Side-chain changes in an antibody Fv modelled against a DUF559 protein

The target, a DUF559 domain-containing protein from Modestobacter (possibly one domain of it): MLDPRAQSRPESLTRYWLGTSDLPAPELQLPVTDRRGRVVAHGDLGYSRWKVLLEYEGRQHAEAGQFDRDIDRYSLMAAGGWLVLRFARRHLTGPWTVVNRTRGALLSQGWRPGQG

The starting antibody Fv: VH: EVQLVESGGGLVQPGGSLRLSCAASGFTLSDYAIHWVRQAPGKGLEWVAEFRAKINYAYYADSVKGRFTISADTSKNTAYLQMNSLRAEDTAVYYCARGRGRAGHFSANPYFEYWGQGTLVTVSS VL: DIQMTQSPSSLSASVGDRVTITCRASQSILSYLAWYQQKPGKAPKLLIYSASTLQSGVPSRFSGSRSGTDFTLTISSLQPEDFATYYCQQSYEYPFTFGQGTKVEIK

The two are predicted to dock like this:
């Protein structure tokens, strides 16, 4: 297997680390819904059942236009009961930060080990 | 009975190389994460590296990255730590250890359940 | 890197005493912490994992607890065989760092 830190997109690295854990397989391009079930955003990677979303923070997210759009998006997700985990490149060099924080998030949102 | 036995320690000059072995018995080495942890004389413990043979995955502490390489010979149920460009601060007893849980789960955080007896590496002129 | 700060560095106690060793993480590590016992000339032995779960075969006088980033190892009634150095270790993220150790001496 190639070193995922050198070659892979952040979303692919995150999926790889989660796939090598005992956590459920994450969903791609998942709808983020409000409390009435209306779709208010889409996420790249996460868990609809437990309302957990995983996002990568690249340096380009520091630009003012992107920041403003992110504020609205995160507010809508929080209002819908979503827990959003944000990861930097340094967190993706190994599995533990991604897996440990995702487990904590899933447990806090009602997931129990053994729920596939 | 699970056992880990290190060998290959000795005296080496700065800049030299040495290869340590970690022979496993009582379990299949490729089914578990194998770690190296070292302890300088009279000092505390320092994690060095992790290796998972089944998926050919390794991760190294910054202090040894680029100088140390883990490998395994699954037919001999043995892991190896190749140490190059050795420095005085590498002087330590080197332990191999097995983490709890199996190699297929990164959710089994590395709590070192089984340890070998250690092998001493001395880097001195 | 996550720094693990143990206290005290050493202590002396009598058989039967309650002994408490603390370990503080430099950031949140949730409950991903282990305690090890190491006797002179021997490899470390796992006592407690996940902050408070006792390893199989370890006497019940050992216990672990967590309050935020502060972790405690307690020996409820010190025995002669408990003379050793104790280390905490975070298993939350690379590199898996250890505390500097606490030497427990029996009077």
């Amino acid at each position: 297997m190639l070193d995922p830190r050198a070659q892979s997109r952040p979303e692919s690295l995150t999926r790889y680390w989660l796939g090598t854990s005992d956590l459920p397989a994450p969903e791609l391009q998942l709808p983020v819904t409000d409390r009435r079930g209306r779709v208010v955003a889409h996420g790249d990677l996460g868990y609809s059942r437990w309302k957990v979303l995983l996002e990568y923070e690249g340096r380009q997210h520091a630009e003012a236009g992107q920041f403003d759009r992110d504020i609205d998006r995160y507010s809508l997700m929080a209002a819908g009961g979503w827990l959003v985990l944000r990861f930097a490149r340094r967190h993706l060099t190994g599995p533990w930060t991604v897996v440990n924080r995702t487990r904590g998030a899933l447990l806090s949102q009602g997931w129990r080990p053994g729920q596939g | 009975e699970v056992q880990l036995v290190e060998s290959g320690g000795g005296l080496v000059q700065p800049g030299g190389s040495l290869r340590l072995s970690c022979a496993a018995s009582g379990f299949t080495l490729s089914d578990y994460a194998i770690h190296w942890v070292r302890q300088a004389p009279g000092k505390g413990l320092e994690w060095v590296a992790e290796f998972r043979a089944k998926i050919n995955y390794a991760y190294y502490a910054d202090s040894v990255k680029g100088r140390f390489t883990i490998s395994a010979d699954t037919s001999k149920n043995t892991a190896y730590l190749q140490m190059n460009s050795l420095r005085a601060e590498d002087t330590a007893v080197y332990y191999c250890a097995r983490g709890r849980g199996r190699a297929g789960h990164f959710s089994a955080n590395p709590y070192f359940e089984y340890w070998g007896q250690g092998t001493l590496v001395t880097v001195s002129s | 890197d996550i720094q693990m700060t143990q206290s005290p560095s050493s202590l002396s106690a009598s058989v039967g005493d309650r002994v408490t060793i603390t370990c503080r993480a430099s950031q949140s590590i949730l409950s991903y912490l282990a305690w090890y016992q190491q006797k002179p000339g021997k490899a470390p032995k796992l006592l407690i994992y996940s902050a408070s779960t006792l390893q199989s075969g370890v006497p019940s006088r050992f216990s672990g607890s967590r309050s935020g980033t502060d972790f405690t190892l307690t020996i409820s009634s010190l025995q002669p065989e408990d003379f050793a150095t104790y280390y905490c270790q975070q298993s939350y993220e690379y590199p898996f760092t250890f505390g500097q150790g606490t030497k427990v001496e029996i009077k």

Binder residues are marked HC (heavy chain) or LC (light chain) and numbered sequentially along each chain, not by an antibody scheme. Unmarked residues belong to the target. All structures and binding effects described here came from computation rather than measurement.

The site comprised helical residues Trp17 and Thr20, loop residue Asp22, and a second stretch running from Thr93 and Gly94 into a helix bearing Pro95, Trp96, Thr97, Asn100 and Arg101. In the starting model, HC Phe106, HC Asn109 and HC Pro110 of CDR-H3 gathered around Trp96 with LC Tyr94 and LC Phe96 of CDR-L3. Each variant was built on and compared with the reference, the best design up to that point.

The first variant combined HC His105→Phe in CDR-H3 with LC Tyr32→Ile in CDR-L1. The histidine had only grazed Thr20 and Ser21, while the tyrosine packed on Asn100. The predicted effect was strongly positive, and the variant became the reference. HC Phe105 packed on Thr20, and LC Ile32 kept the Asn100 contact. Elsewhere, LC Leu30 gained Arg103 and Gly104 and HC Ser107 gained Ser21, although some packing on Trp17, Thr20 and Pro95 was lost. A nonpolar ring may have suited the threonine methyl group, and the smaller isoleucine may have let CDR-L1 approach the helix, but the contributions could not be separated.

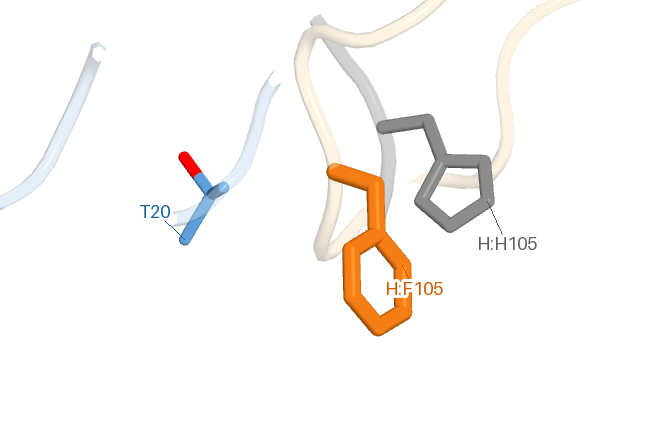
HC His105→Phe beside Thr20, with the old side chain gray, the new one orange and target residues blue. Only one of the repeated predictions is pictured each time, with dashes for its possible hydrogen bonds; the discussion ignores those that don't recur across predictions.

The second variant carried HC Pro110→Leu and LC Tyr94→Lys. Both original residues packed on Trp96. It ranked far lower, and the reference stood. The model could not place this binder with confidence, so its contacts were unknown. Replacing a rigid proline and an aromatic ring with flexible side chains, one of them charged, may have loosened the enclosure around the tryptophan.

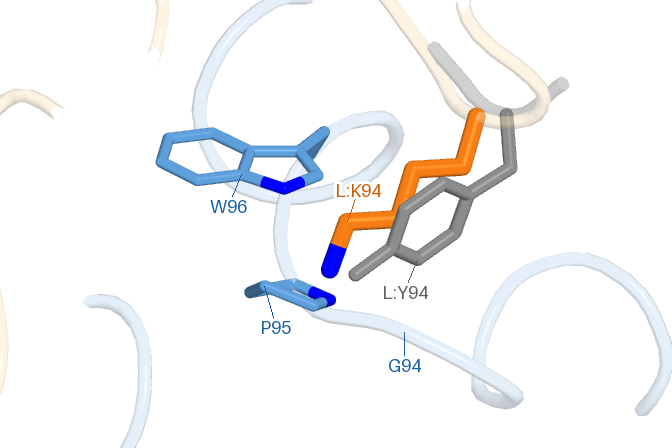
LC Tyr94→Lys with Gly94, Pro95 and Trp96, laid onto the reference pose.

Next came HC Ala53→Leu and LC Glu93→Asp. The alanine, in CDR-H2, had no steady target contact; the glutamate formed a hydrogen bond to Thr97 and a salt bridge with Arg101. This variant ranked higher and became the reference. LC Asp93 kept the hydrogen bond and also packed on Thr97, though without the salt bridge, while HC Leu53 stayed clear of the target. The shorter acid possibly fitted more snugly against the helix, but an indirect effect of the leucine remained possible.

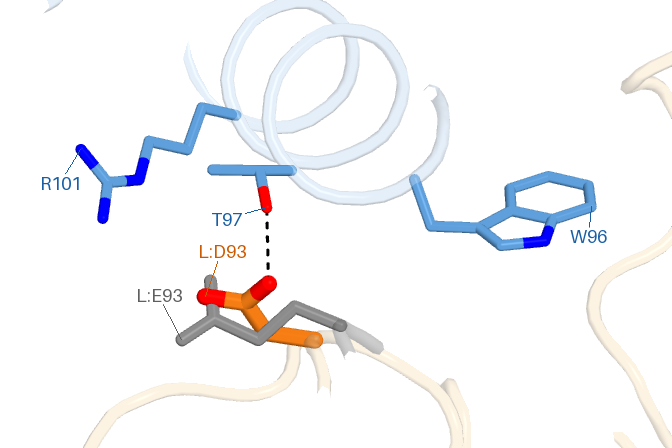
LC Glu93→Asp near Trp96, Thr97 and Arg101.

HC Glu50→Leu was then paired with LC Tyr94→Asp. In the reference, the glutamate hydrogen-bonded to Trp96, and the tyrosine lay against Gly94, Pro95 and Trp96. The predicted effect was strongly negative, and neither change was kept. No dependable binding geometry emerged. Losing a polar partner and a broad aromatic surface together may have left Trp96 poorly accommodated.

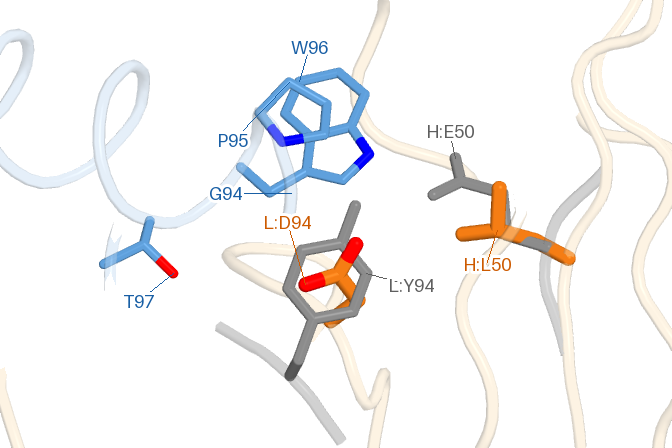
LC Tyr94→Asp and HC Glu50→Leu with Gly94, Pro95, Trp96 and Thr97, laid onto the reference pose.

The fifth variant replaced two tyrosines, through HC Tyr59→Phe and LC Tyr92→Leu. HC Tyr59 had hydrogen-bonded to Thr93 and packed on Thr93 and Gly94. LC Tyr92 had packed on Asn100 and made a backbone hydrogen bond to it. The pair ranked much worse and was dropped. With the pose uncertain, either the missing heavy-chain hydroxyl or the missing light-chain ring could have been responsible.

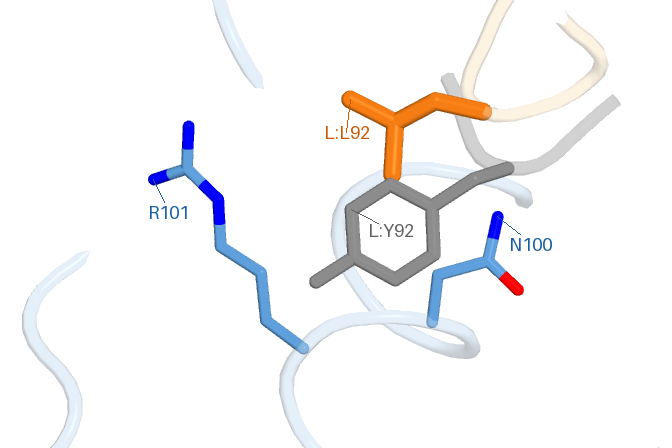
LC Tyr92→Leu beside Asn100 and Arg101.

Within CDR-H2, HC Tyr57→Gly was combined with HC Tyr59→Arg. Between them, these tyrosines had covered Thr93, Gly94 and Pro95. The variant ranked far below the reference, which was retained. It had no reliable placement on the target. Flat rings can lie closely over glycine and proline, and neither an absent side chain nor a long, charged one was likely to reproduce that cover.

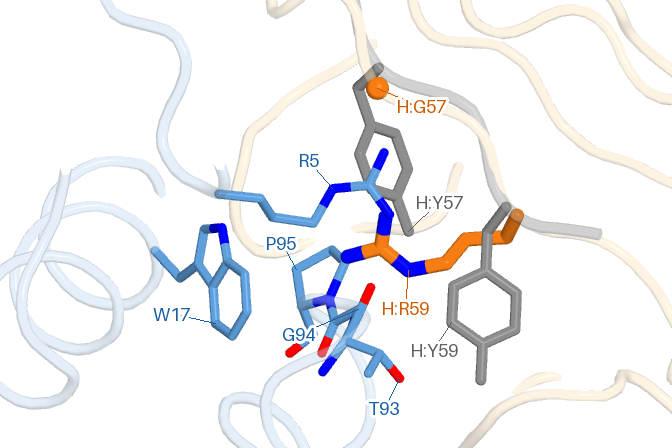
HC Tyr59→Arg and HC Tyr57→Gly with Arg5, Trp17, Thr93, Gly94 and Pro95, laid onto the reference pose.

The seventh variant joined HC Arg52→Phe to LC Tyr94→Asp. The arginine had just brushed Trp96, whereas the tyrosine spanned Gly94 to Trp96. The predicted effect was roughly neutral, so the reference was unchanged. LC Asp94 packed on and hydrogen-bonded to Trp96, and HC Phe52 packed on Pro95. HC Ile55 and HC Ser107 gained contact with Trp17, while HC Phe106 lost Trp17 and Pro95, and HC Tyr59 lost its packing on Thr93. The same aspartate had fared badly alongside HC Leu50, so its effect apparently depended on its neighbors. Here the new phenylalanine may have replaced some of the lost aromatic cover.

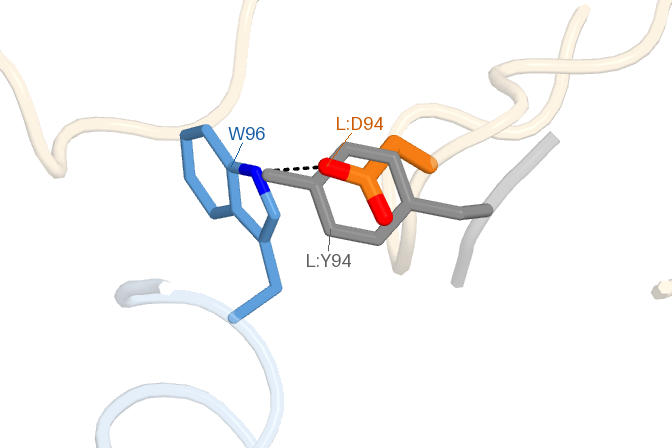
LC Tyr94→Asp beside Trp96, with the reference laid onto the variant's pose.

Another variant contained HC Ala58→Ser and LC Ile32→Lys. The alanine made no persistent contact, and the isoleucine rested on Asn100. A large negative effect was predicted, and the changes were discarded. The complex was too uncertain for contacts to be assigned. Lysine would have brought positive charge close to Arg103, a plausible source of repulsion, although the serine was not tested separately.

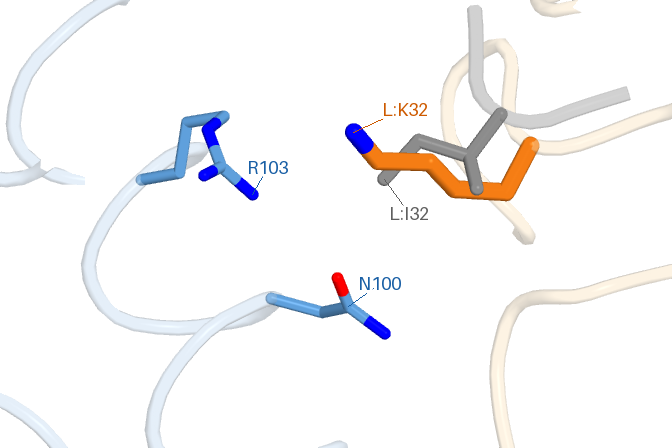
LC Ile32→Lys near Asn100 and Arg103.

The ninth variant introduced LC Leu30→Ile, LC Tyr94→Ile and LC Phe96→Leu. The leucine had packed on Arg103 and Gly104, the tyrosine on Gly94 through Trp96, and the phenylalanine on Trp96. Together the changes ranked much lower and were not adopted. The binder found no well-defined position. All the replacements were hydrophobic, which suggested that shape mattered too: two rings were removed from around Trp96, and branching moved nearer the backbone at LC position 30.

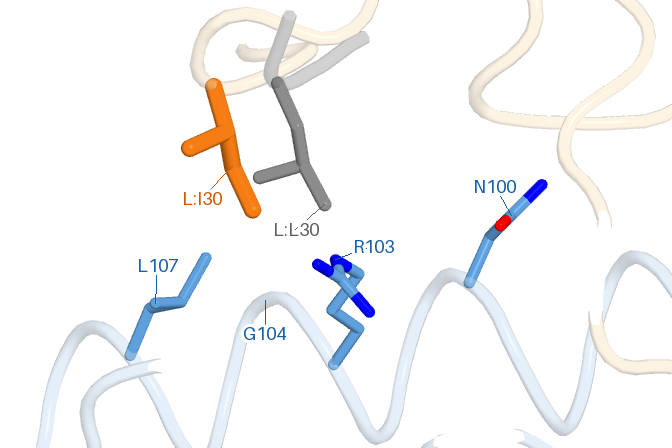
LC Leu30→Ile with Asn100, Arg103, Gly104 and Leu107.

HC Ser107→Met and LC Leu30→Thr were tested together. The serine had sat against Ser21 and Asp22, and the leucine against Arg103 and Gly104. The ranking was far worse, leaving the reference in place. No trustworthy pose was obtained. Methionine may have been too bulky for the polar loop, or threonine too short to reach the helix.

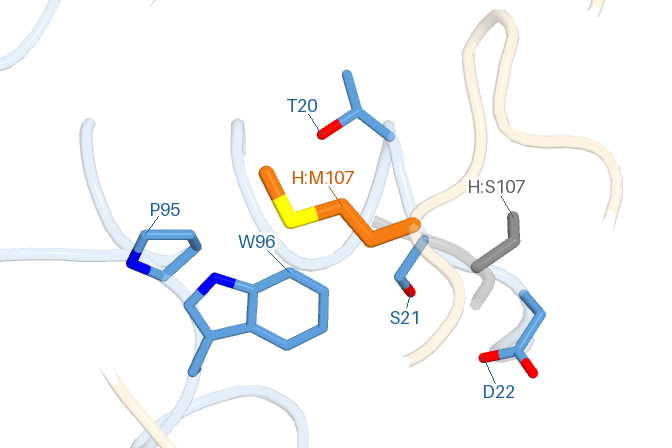
HC Ser107→Met with Thr20, Ser21, Asp22, Pro95 and Trp96.

The eleventh variant comprised HC Lys54→Arg, LC Ser91→Trp and LC Phe96→Tyr. The lysine had no stable target contact, the serine lightly touched Asn100, and the phenylalanine packed on Trp96. Its predicted effect was sharply negative, and it was set aside. The model did not settle on an arrangement. A large indole and an added hydroxyl may have crowded the space beside Trp96.

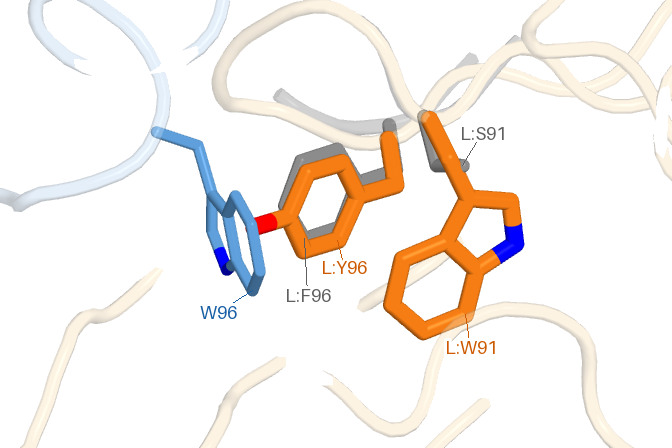
LC Ser91→Trp and LC Phe96→Tyr beside Trp96, laid onto the reference pose.

HC Phe105→Ile was next combined with LC Tyr92→Lys. The phenylalanine had packed on Thr20, and the tyrosine had engaged Asn100 through packing and a backbone hydrogen bond. This variant ranked far lower, and the reference held. Its placement was unreliable. Each change removed a contacting ring, and the lysine also put positive charge near Arg101; either could have contributed.

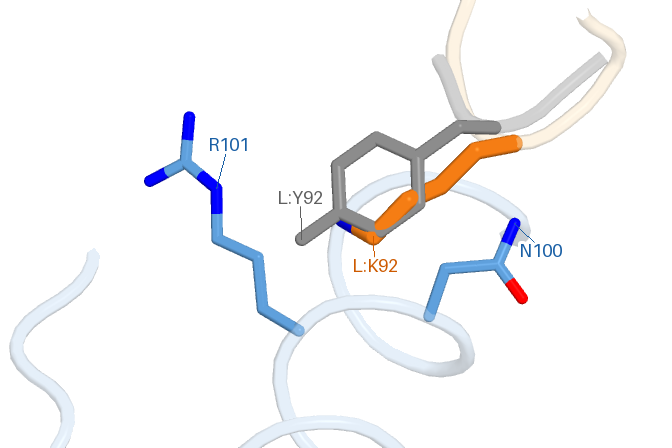
LC Tyr92→Lys with Asn100 and Arg101, laid onto the reference pose.

The thirteenth variant made three changes, HC Ala33→Ser in CDR-H1 and HC Arg52→Glu and HC Asn56→Asp in CDR-H2. Of the original residues, only the arginine touched the target, faintly, at Trp96. The variant ranked better and became the reference. None of the new side chains made steady contact. Elsewhere, LC Asp93 gained a salt bridge with Arg101, and HC Glu50 lost its hydrogen bond to Trp96. The contacts did not clearly explain the gain, though a more negative binder may have complemented the site's arginines.

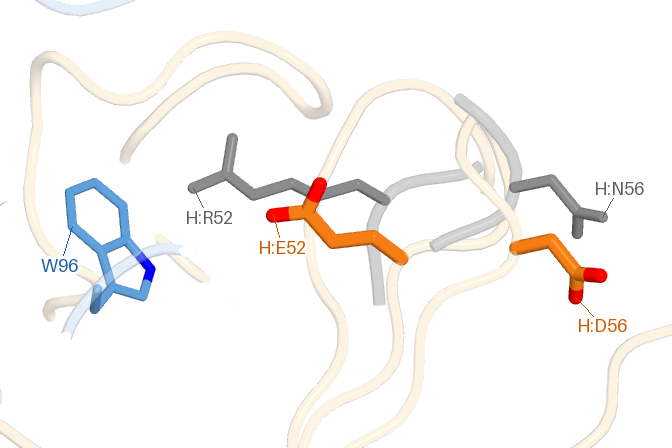
HC Arg52→Glu and HC Asn56→Asp, shown with Trp96.

LC Ile32→Val was then paired with LC Tyr92→Gln. Both original side chains packed on Asn100, and the tyrosine also made the backbone hydrogen bond. The predicted effect was strongly negative, so neither was carried forward. The binding mode could not be established. Shortening one side chain and removing the other's ring probably weakened the packing around Asn100.

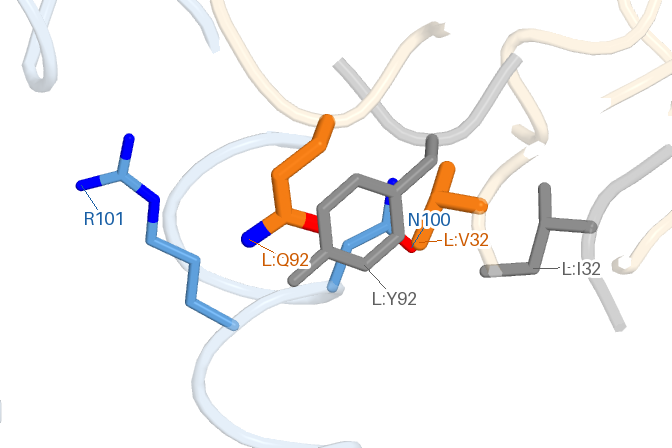
LC Tyr92→Gln and LC Ile32→Val beside Asn100 and Arg101.

The best design overall was the thirteenth variant: VH: EVQLVESGGGLVQPGGSLRLSCAASGFTLSDYSIHWVRQAPGKGLEWVAEFELKIDYAYYADSVKGRFTISADTSKNTAYLQMNSLRAEDTAVYYCARGRGRAGFFSANPYFEYWGQGTLVTVSS VL: DIQMTQSPSSLSASVGDRVTITCRASQSILSILAWYQQKPGKAPKLLIYSASTLQSGVPSRFSGSRSGTDFTLTISSLQPEDFATYYCQQSYDYPFTFGQGTKVEIK

It carried HC Ser33, HC Glu52, HC Leu53, HC Asp56, HC Phe105, LC Ile32 and LC Asp93. It ranked far higher than the start, and its predicted interface was moderately confident.

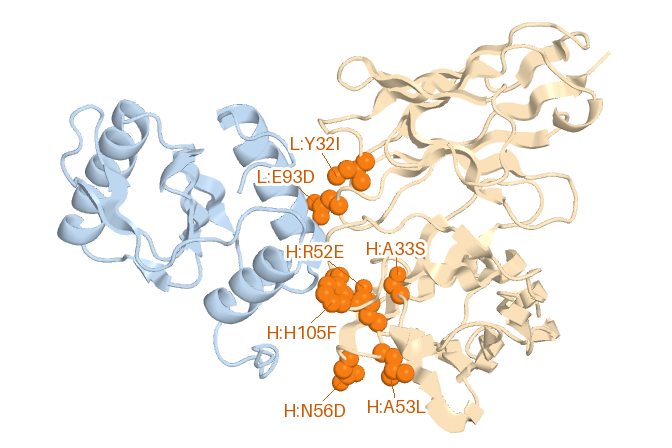
The final complex, with the target pale blue, the binder pale orange and side chains that differ from the start as orange spheres.

Overall, the predictions favored a close, largely aromatic enclosure of Trp96 by HC Phe106, HC Pro110, LC Tyr94 and LC Phe96, with HC Asn109 also hydrogen-bonding to Asn100. They favored the rings of HC Tyr57 and HC Tyr59 over Thr93 to Pro95, phenylalanine at HC position 105, and a small polar residue at HC position 107 beside Asp22. Along the helix, the preferred set was LC Ile32 and LC Tyr92 on Asn100, LC Leu30 on Arg103 and Gly104, and a short acid at LC position 93 facing Thr97 and Arg101.

The predictions disfavored lysine at LC positions 32, 92 and 94, added bulk at LC position 91 or HC position 107, and removal of contacting rings without compensating packing. Because every variant combined changes, these preferences were inferences from combinations rather than established effects of single residues.